Designing a minibinder against a DUF5615 family PIN-like protein

An isoleucine ends the chain of the target, a DUF5615 family PIN-like protein from Bacteroidota, and its branched, nonpolar side chain marks one end of the binding site. The rest of the site comprises the strand leading up to it, a neighboring helix and short loops. Every structure and every effect on binding described here is computed, not measured.

Target sequence: MNFLVDANLPKYFAFFHHPQFSFVSDLDPGMSDTAIWNYALNHDLIILTRDADFFSRSLLATHKPKVVFFRFGNMTLEQMHIFFTENWERIIKAIESNYLVVATPHEINVVI

Starting minibinder, 76 residues: SEERELIKGVRELKKEMEEELEEAEKEGKPEAREMIEQMLKNMVVLPMSPDLLEQFREALRAVKGGAKSFTLRLKV

The predicted pose of the binder on its target:
């Protein structure tokens, strides 16, 4: 699995230091949501984002990339590190067979 | 035991879902068919619990009532 990290997630977050993660900011810092969407679809990338636009697009589209939508609120980087360390495997298993996963501090929601 | 009851509940619900899948195909209901197929996939890959089993029961009832989507909630 390979991921496309949207600009609204911290690029220098230590958990993202792995070849599986590509960053929107490295491709084109001014990429529109539509361009990000099409790029992810064409390159078989899973979008990681805090932008509700991708959640909304996923609900309405039939031919679409996979999306993990993070609804963290005001987490510190330390809190994010704990969350990712504890929950990444669950998120990966959920998105492996689904197109939309919503991650909050308390729930991982799978939209079917 | 609670584990045995869970395994039995999962097996029974999968059978019910397979029956509803056949009914959806006979009746030409492709959206219902697709949702039930997705539920069966998720029952294989997600860690089952009594709460999640009940959510799948709710999802099947919703599909039979015409729902086009359902949200499963996994507590962290």
């Amino acid at each position: 699995m390979n991921f496309l990290v949207d600009a609204n997630l911290p690029k220098y977050f230590a958990f993202f230091h792995h070849p599986q993660f590509s960053f929107v900011s490295d491709l084109d810092p001014g990429m529109s949501d539509t361009a990000i969407w099409n790029y992810a679809l064409n390159h078989d990338l899973i979008i990681l984002t805090r932008d509700a636009d991708f959640f909304s697009r996923s609900l309405l589209a039939t031919h679409k990339p996979k999306v993990v939508f993070f609804r963290f609120g005001n987490m510190t980087l330390e809190q994010m590190h704990i969350f990712f360390t504890e929950n990444w495997e669950r998120i990966i298993k959920a998105i492996e067979s689904n197109y939309l996963v919503v991650a909050t501090p308390h729930e991982i929601n799978v939209v079917i | 035991s609670e584990e045995r009851e869970l395994i039995k509940g999962v097996r029974e619900l999968k059978k019910e879902m397979e029956e509803e899948l056949e009914e959806a195909e006979k009746e030409g209901k492709p959206e219902a068919r697709e949702m039930i197929e997705q539920m069966l996939k998720n029952m294989v890959v997600l860690p089952m619990s009594p709460d999640l089993l009940e959510q799948f029961r709710e999802a099947l009832r919703a599909v039979k009532g015409g729902a086009k989507s359902f949200t499963l909630r996994l507590k962290v």

The binder's single strand lies alongside the target's last strand. Backbone hydrogen bonds pair binder Phe70, Leu72, Leu74 and the terminal Val76 with target Ile112, Val110, Ile108 and His106, respectively. From the binder's second helix, Gln38 and Met39 rest against Ile112, while Gln38 and Asn42 hydrogen-bond to target Asn98. Each round alters the parent sequence, meaning the best design so far, and is compared with it.

Round 1. V45D/T71F/L72H ranks far lower than the parent sequence. Binder Val45, on the second helix, originally grazes target Lys93 and Ser97; on the strand, Thr71 meets target Asn109 and Leu72 meets Ile112. The variant cannot be placed reliably, so its contacts are unknown. Polar histidine may suit the nonpolar surface poorly, but any of the three changes could be responsible.

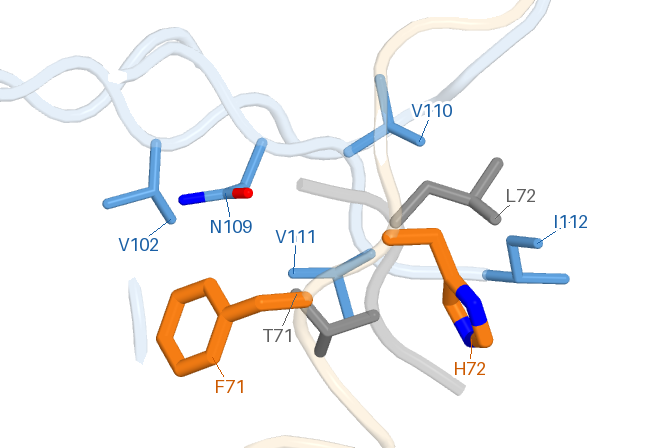
L72H and T71F near target Asn109, Val110 and Ile112, with old side chains gray, new ones orange and target residues blue. In every panel, a dashed line is a polar contact in that particular model; the text counts only contacts that most of the models share.

Round 2. With N42Q/L74V, binding is predicted to be greatly impaired. Again no dependable complex emerges. Glutamine lengthens the helix side chain that hydrogen-bonds to target Asn98, and valine shortens the strand side chain that leans on target Ile108. Both changes conserve chemical character, so reach may matter at one or both positions.

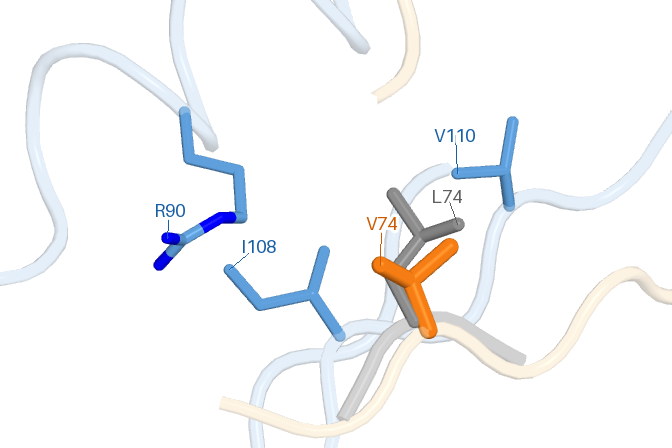
L74V beside target Arg90, Ile108 and Val110.

Round 3. K26R/L74I ranks higher and becomes the parent sequence. Binder position 26, on the first helix, has no lasting target contact as lysine or arginine. Ile74 keeps the backbone hydrogen bond to target Ile108 but loses leucine's side-chain contact there, so the contacts do not explain the gain. Isoleucine's preference for strands may help, while preserving a bulk that valine lacks.

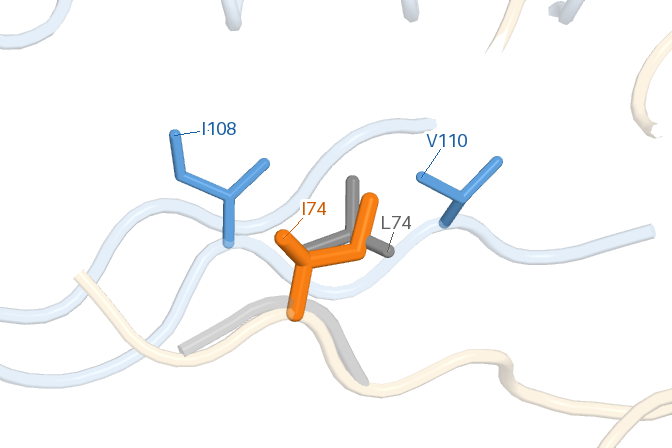
L74I beside target Ile108 and Val110.

Round 4. The strand changes R73N/K75L are far inferior by the score. Binder Arg73 lies along target Glu107, whereas the shorter, neutral asparagine hydrogen-bonds to Asn109 instead. Position 75 only brushes target His106 and Glu107 with either side chain, and binder Lys41 loses its contact with target Ser97. Removing two positive charges near a glutamate plausibly costs more than the new bond returns.

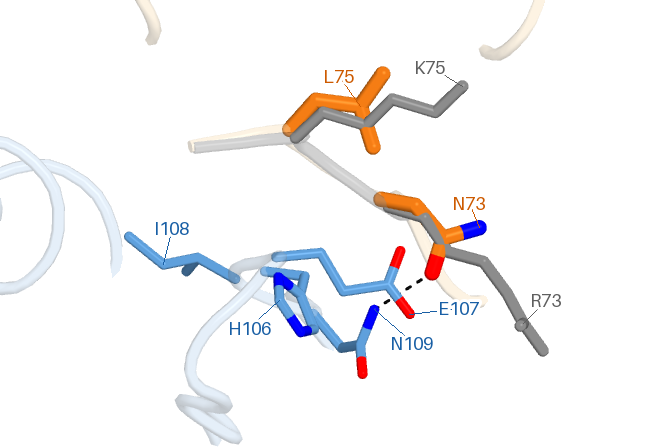
R73N and K75L opposite target His106, Glu107, Ile108 and Asn109.

Round 5. V45T/K75P is predicted to improve binding, and both changes are carried forward. Thr45 adds a hydroxyl near target Lys93, Glu96 and Ser97, a polar patch that it touches only lightly. Pro75, like the lysine before it, skims target His106 and Glu107. Binder Val76 gains contact with target Phe83, although Lys41 draws away from Ser97. Proline may steady the end of the strand, but its effect cannot be separated from threonine's.

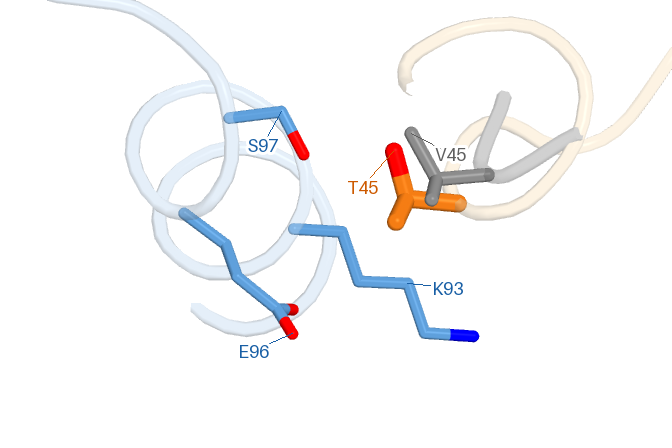
V45T near target Lys93, Glu96 and Ser97.

Round 6. Q38E/R73Q ranks much worse. Glu38 stays against target Ile112 but lacks glutamine's hydrogen bonds to Asn98 and the Ser97 backbone. Gln73 still meets target Glu107, without the salt bridge that Arg73 forms in the current parent sequence, and binder Phe70 loses its side-chain contact with Ile112. The broken ion pair and a new negative charge beside a nonpolar residue are both plausible costs.

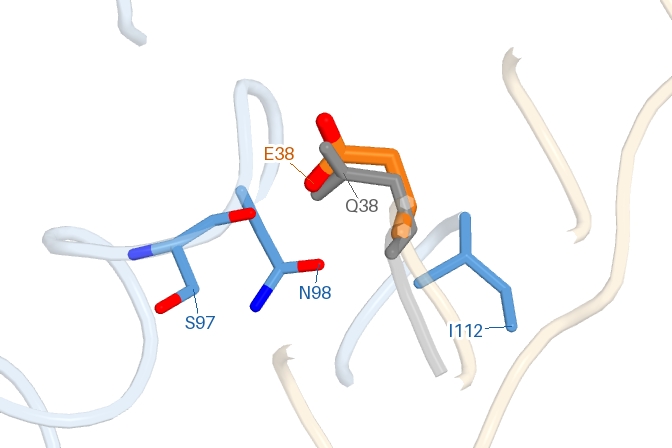
Q38E beside target Ser97, Asn98 and Ile112.

Round 7. The variant K68F/F70E/L72Q is far less likely to bind, by the model, and has no trustworthy bound arrangement. Binder Lys68, in the loop before the strand, is marginal to the interface, but Phe70 and Leu72 cover target Ile112 and Val110. Charged and polar replacements probably leave these hydrocarbon side chains without suitable partners.

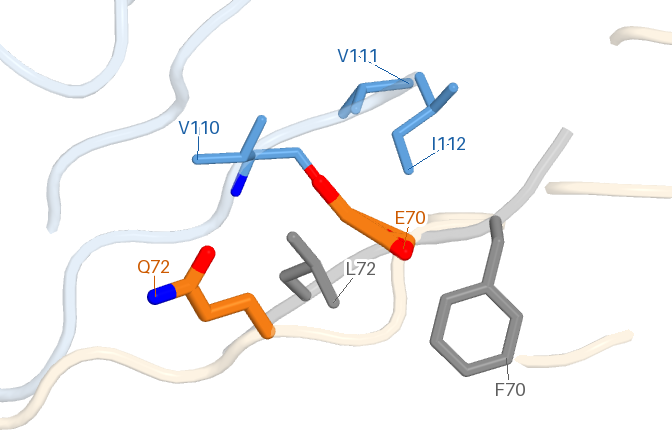
L72Q and F70E opposite target Val110, Val111 and Ile112.

Round 8. R73Q/I74V also ranks far lower. Val74 preserves the backbone bond to target Ile108, but Gln73 again touches Glu107 without a salt bridge, and binder Val76 parts from target Phe83. Each change has already appeared in a poor variant, so either the missing charge or the smaller side chain may contribute.

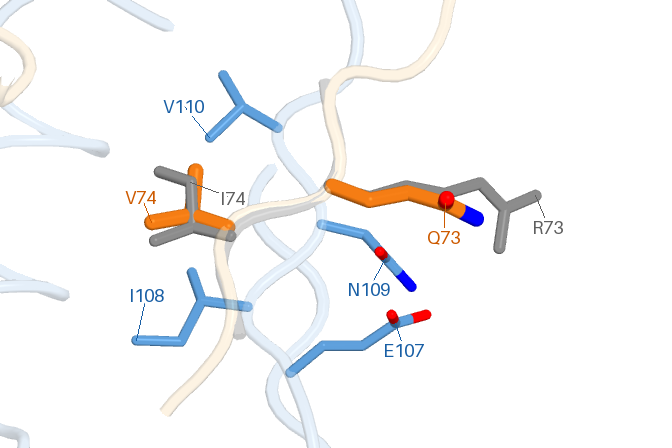
R73Q and I74V opposite target Glu107, Ile108, Asn109 and Val110.

Round 9. For T71M/R73N, the prediction is much weaker binding. Met71 meets target Asn109 as threonine does, while Asn73 stays near Glu107 but exchanges the salt bridge for a hydrogen bond to Asn109. Both ends of the strand lose something: binder Ser69 its bond to the target Ile112 backbone, and Val76 its contact with Phe83. All four variants lacking Arg73 have fared badly, which suggests that its charge matters, although it is never changed alone.

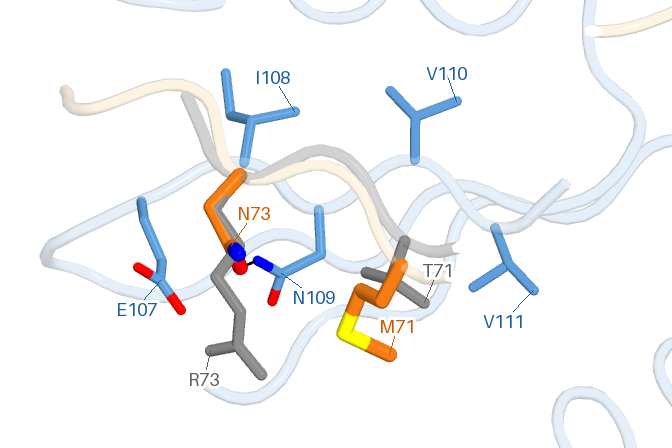
R73N and T71M opposite the target strand from Glu107 to Val111.

Round 10. L46P/L72F/P75A is greatly inferior by the score. Binder Leu46, in the loop after the second helix, rests on target Ala94, a contact that proline gives up. Phe72 keeps the backbone bond to target Val110, but its ring meets Ile112 instead. Ala75 remains peripheral; binder Met35 gains contact with Ile112, and Val76 loses Phe83. Extra contact around Ile112 apparently cannot offset the losses elsewhere.

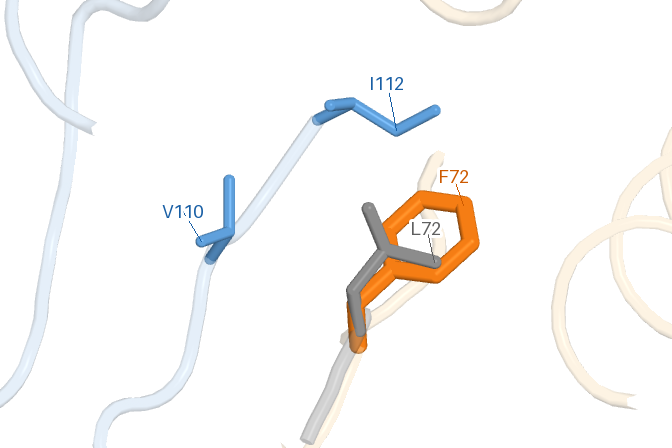
L72F beside target Val110 and Ile112.

Round 11. Q38L/S69E ranks worse. Leu38 keeps contact with target Ile112, now joined by binder Met35, but cannot form glutamine's hydrogen bonds. In the loop before the strand, Glu69 loses serine's bond to the Ile112 backbone and only grazes target Leu59 and Ile112. Because Ile112 ends the chain, its terminal carboxylate may repel glutamate.

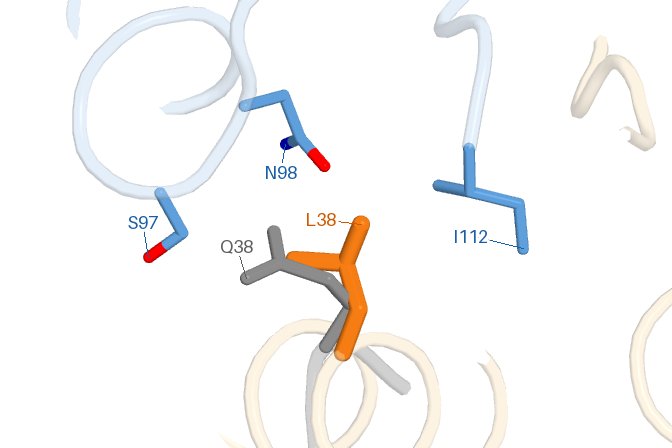
Q38L beside target Ser97, Asn98 and Ile112.

Round 12. K41V/S69G/L72A is predicted to impair binding severely. Binder position 41, on the second helix, makes little contact with target Ser97 either way. Glycine removes the hydroxyl at 69 and the bond to Ile112. Ala72 retains its backbone pairing with Val110 but loses the side-chain contact, and binder Met39 leaves Ile112. Backbone pairing seems to need the support of well-fitted side chains.

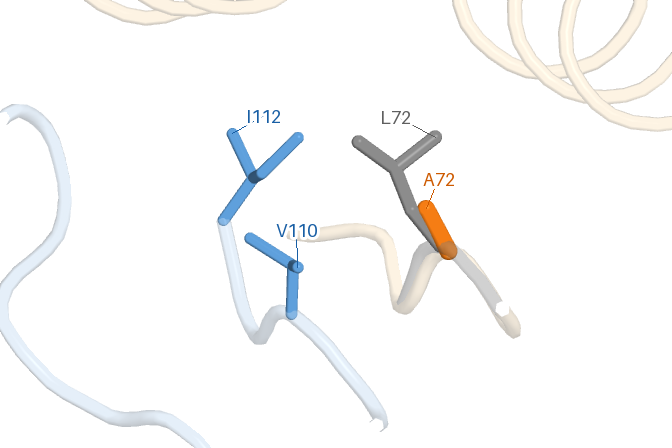
L72A beside target Val110 and Ile112.

Round 13. M39G/L46Y/I74L ranks far below the parent sequence, and the model finds no reliable placement for it. Glycine removes the methionine that covers target Ile112 and tends to weaken a helix. Tyrosine may crowd target Ala94, where Leu46 fits. Leu74, opposite target Ile108, is accommodated in the starting design, so the other two changes are likelier causes.

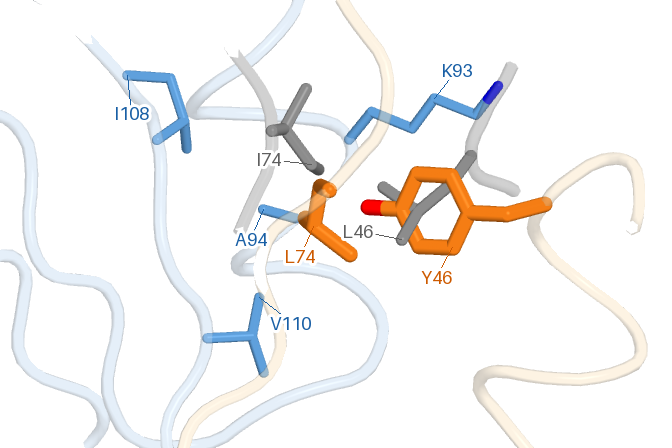
I74L and L46Y near target Lys93, Ala94, Ile108 and Val110.

Round 14. L46I/S69A/F70Y is less likely to bind, by the model. Ile46 leaves target Ala94 and just brushes Val110, while Ala69 cannot make serine's hydrogen bond. Tyr70 keeps its backbone pairing with target Ile112 but loses the ring contact. Binder Ile74 gains contact with Ile108, apparently too little to compensate.

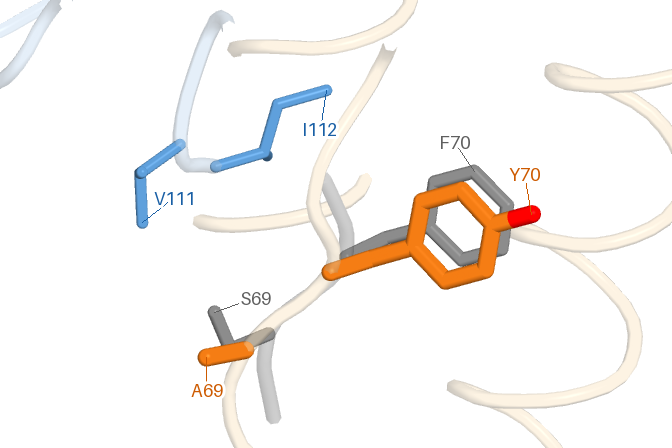
F70Y and S69A beside target Val111 and Ile112.

Round 15. Q38I/N42D/L60Y is superior by the score and becomes the parent sequence. Ile38 meets target Ile112 without glutamine's hydrogen bonds, which are thus dispensable here. Asp42 keeps the bond to target Asn98, and position 60, on the third helix, remains clear of the target. Binder Leu46 now reaches target Lys93, the Pro75 backbone hydrogen-bonds to Arg90, and Val76 meets Pro105, though the Phe70 ring loses contact with Ile112. A better overall seating may explain the gain, which belongs to the three changes together.

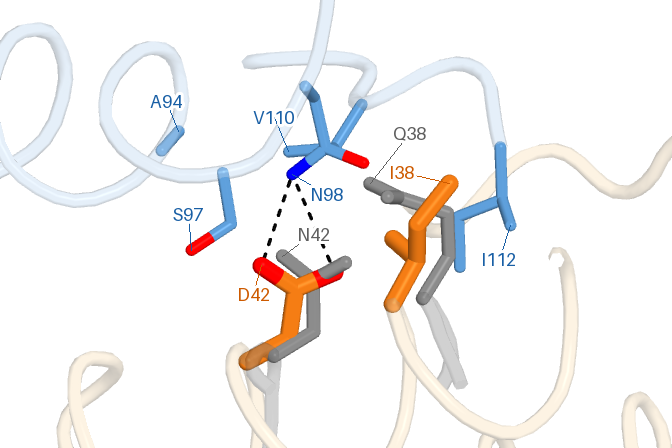
N42D and Q38I among target Ala94, Ser97, Asn98, Val110 and Ile112.

Round 16. I36L/F70Y ranks lower. Binder position 36, on the second helix, has no persistent target contact with either residue. Tyr70 maintains the backbone bond to target Ile112, while Val76 loses Pro105 at the opposite end of the strand. The local contacts offer no clear explanation, though tyrosine, with its added hydroxyl, has now appeared in two inferior variants.

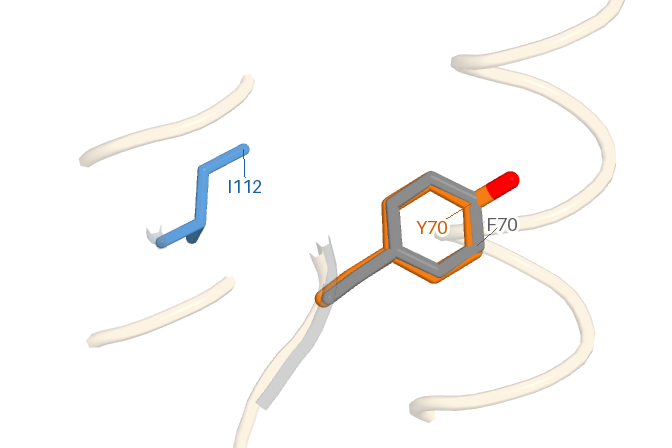
F70Y beside target Ile112.

Round 17. I36L/S49D ranks about level with the parent sequence, which is retained. Neither binder position 36 nor loop position 49 engages the target before or after, and a new contact between binder Thr45 and target Lys93 brings no evident benefit. Unless Asp49 masks a cost, Leu36 is tolerated, pointing to F70Y as the liability in round 16.

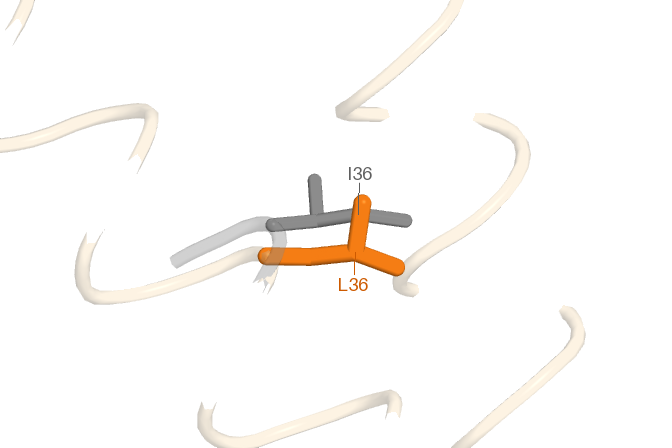
I36L, with no target residue close enough to be drawn.

The best design overall is that of round 15, which carries K26R/Q38I/N42D/V45T/L60Y/L74I/K75P. It ranks far higher than the start, and its interface is predicted with confidence.

Final sequence: SEERELIKGVRELKKEMEEELEEAEREGKPEAREMIEIMLKDMVTLPMSPDLLEQFREAYRAVKGGAKSFTLRIPV

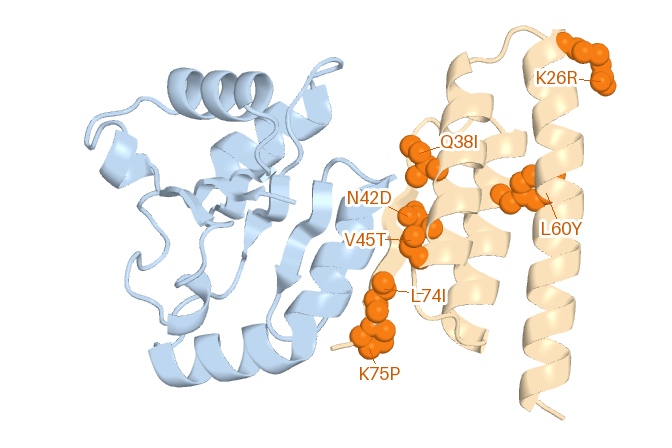
The whole final complex, with the target pale blue, the binder pale orange and side chains that differ from the start as orange spheres.

For this target, the predictions favor a binder strand paired with His106 through Ile112 and lined with nonpolar side chains: phenylalanine at binder position 70, leucine at 72 and isoleucine at 74. Between them, Thr71 meets target Asn109 and Arg73 supplies a positive charge for Glu107. Pro75 leads into Val76, which nestles among target Phe83, Asn87, Pro105 and Ile108.

Around the strand, the favored design covers target Ile112 with binder Ile38 and Met39, and sets Leu46 against Lys93 and Ala94. Short polar side chains supply hydrogen bonds, from Asp42 to target Asn98 and from Ser69 to the Ile112 backbone.

The predictions disfavor neutral residues at binder position 73, polar, tiny or aromatic residues at 72, valine at 74, glutamate or tyrosine at 70, and the loss of Met39, Leu46 or Ser69. Because every round combines changes, these preferences are inferences, firmest where a pattern recurs, as at Leu72 and Arg73.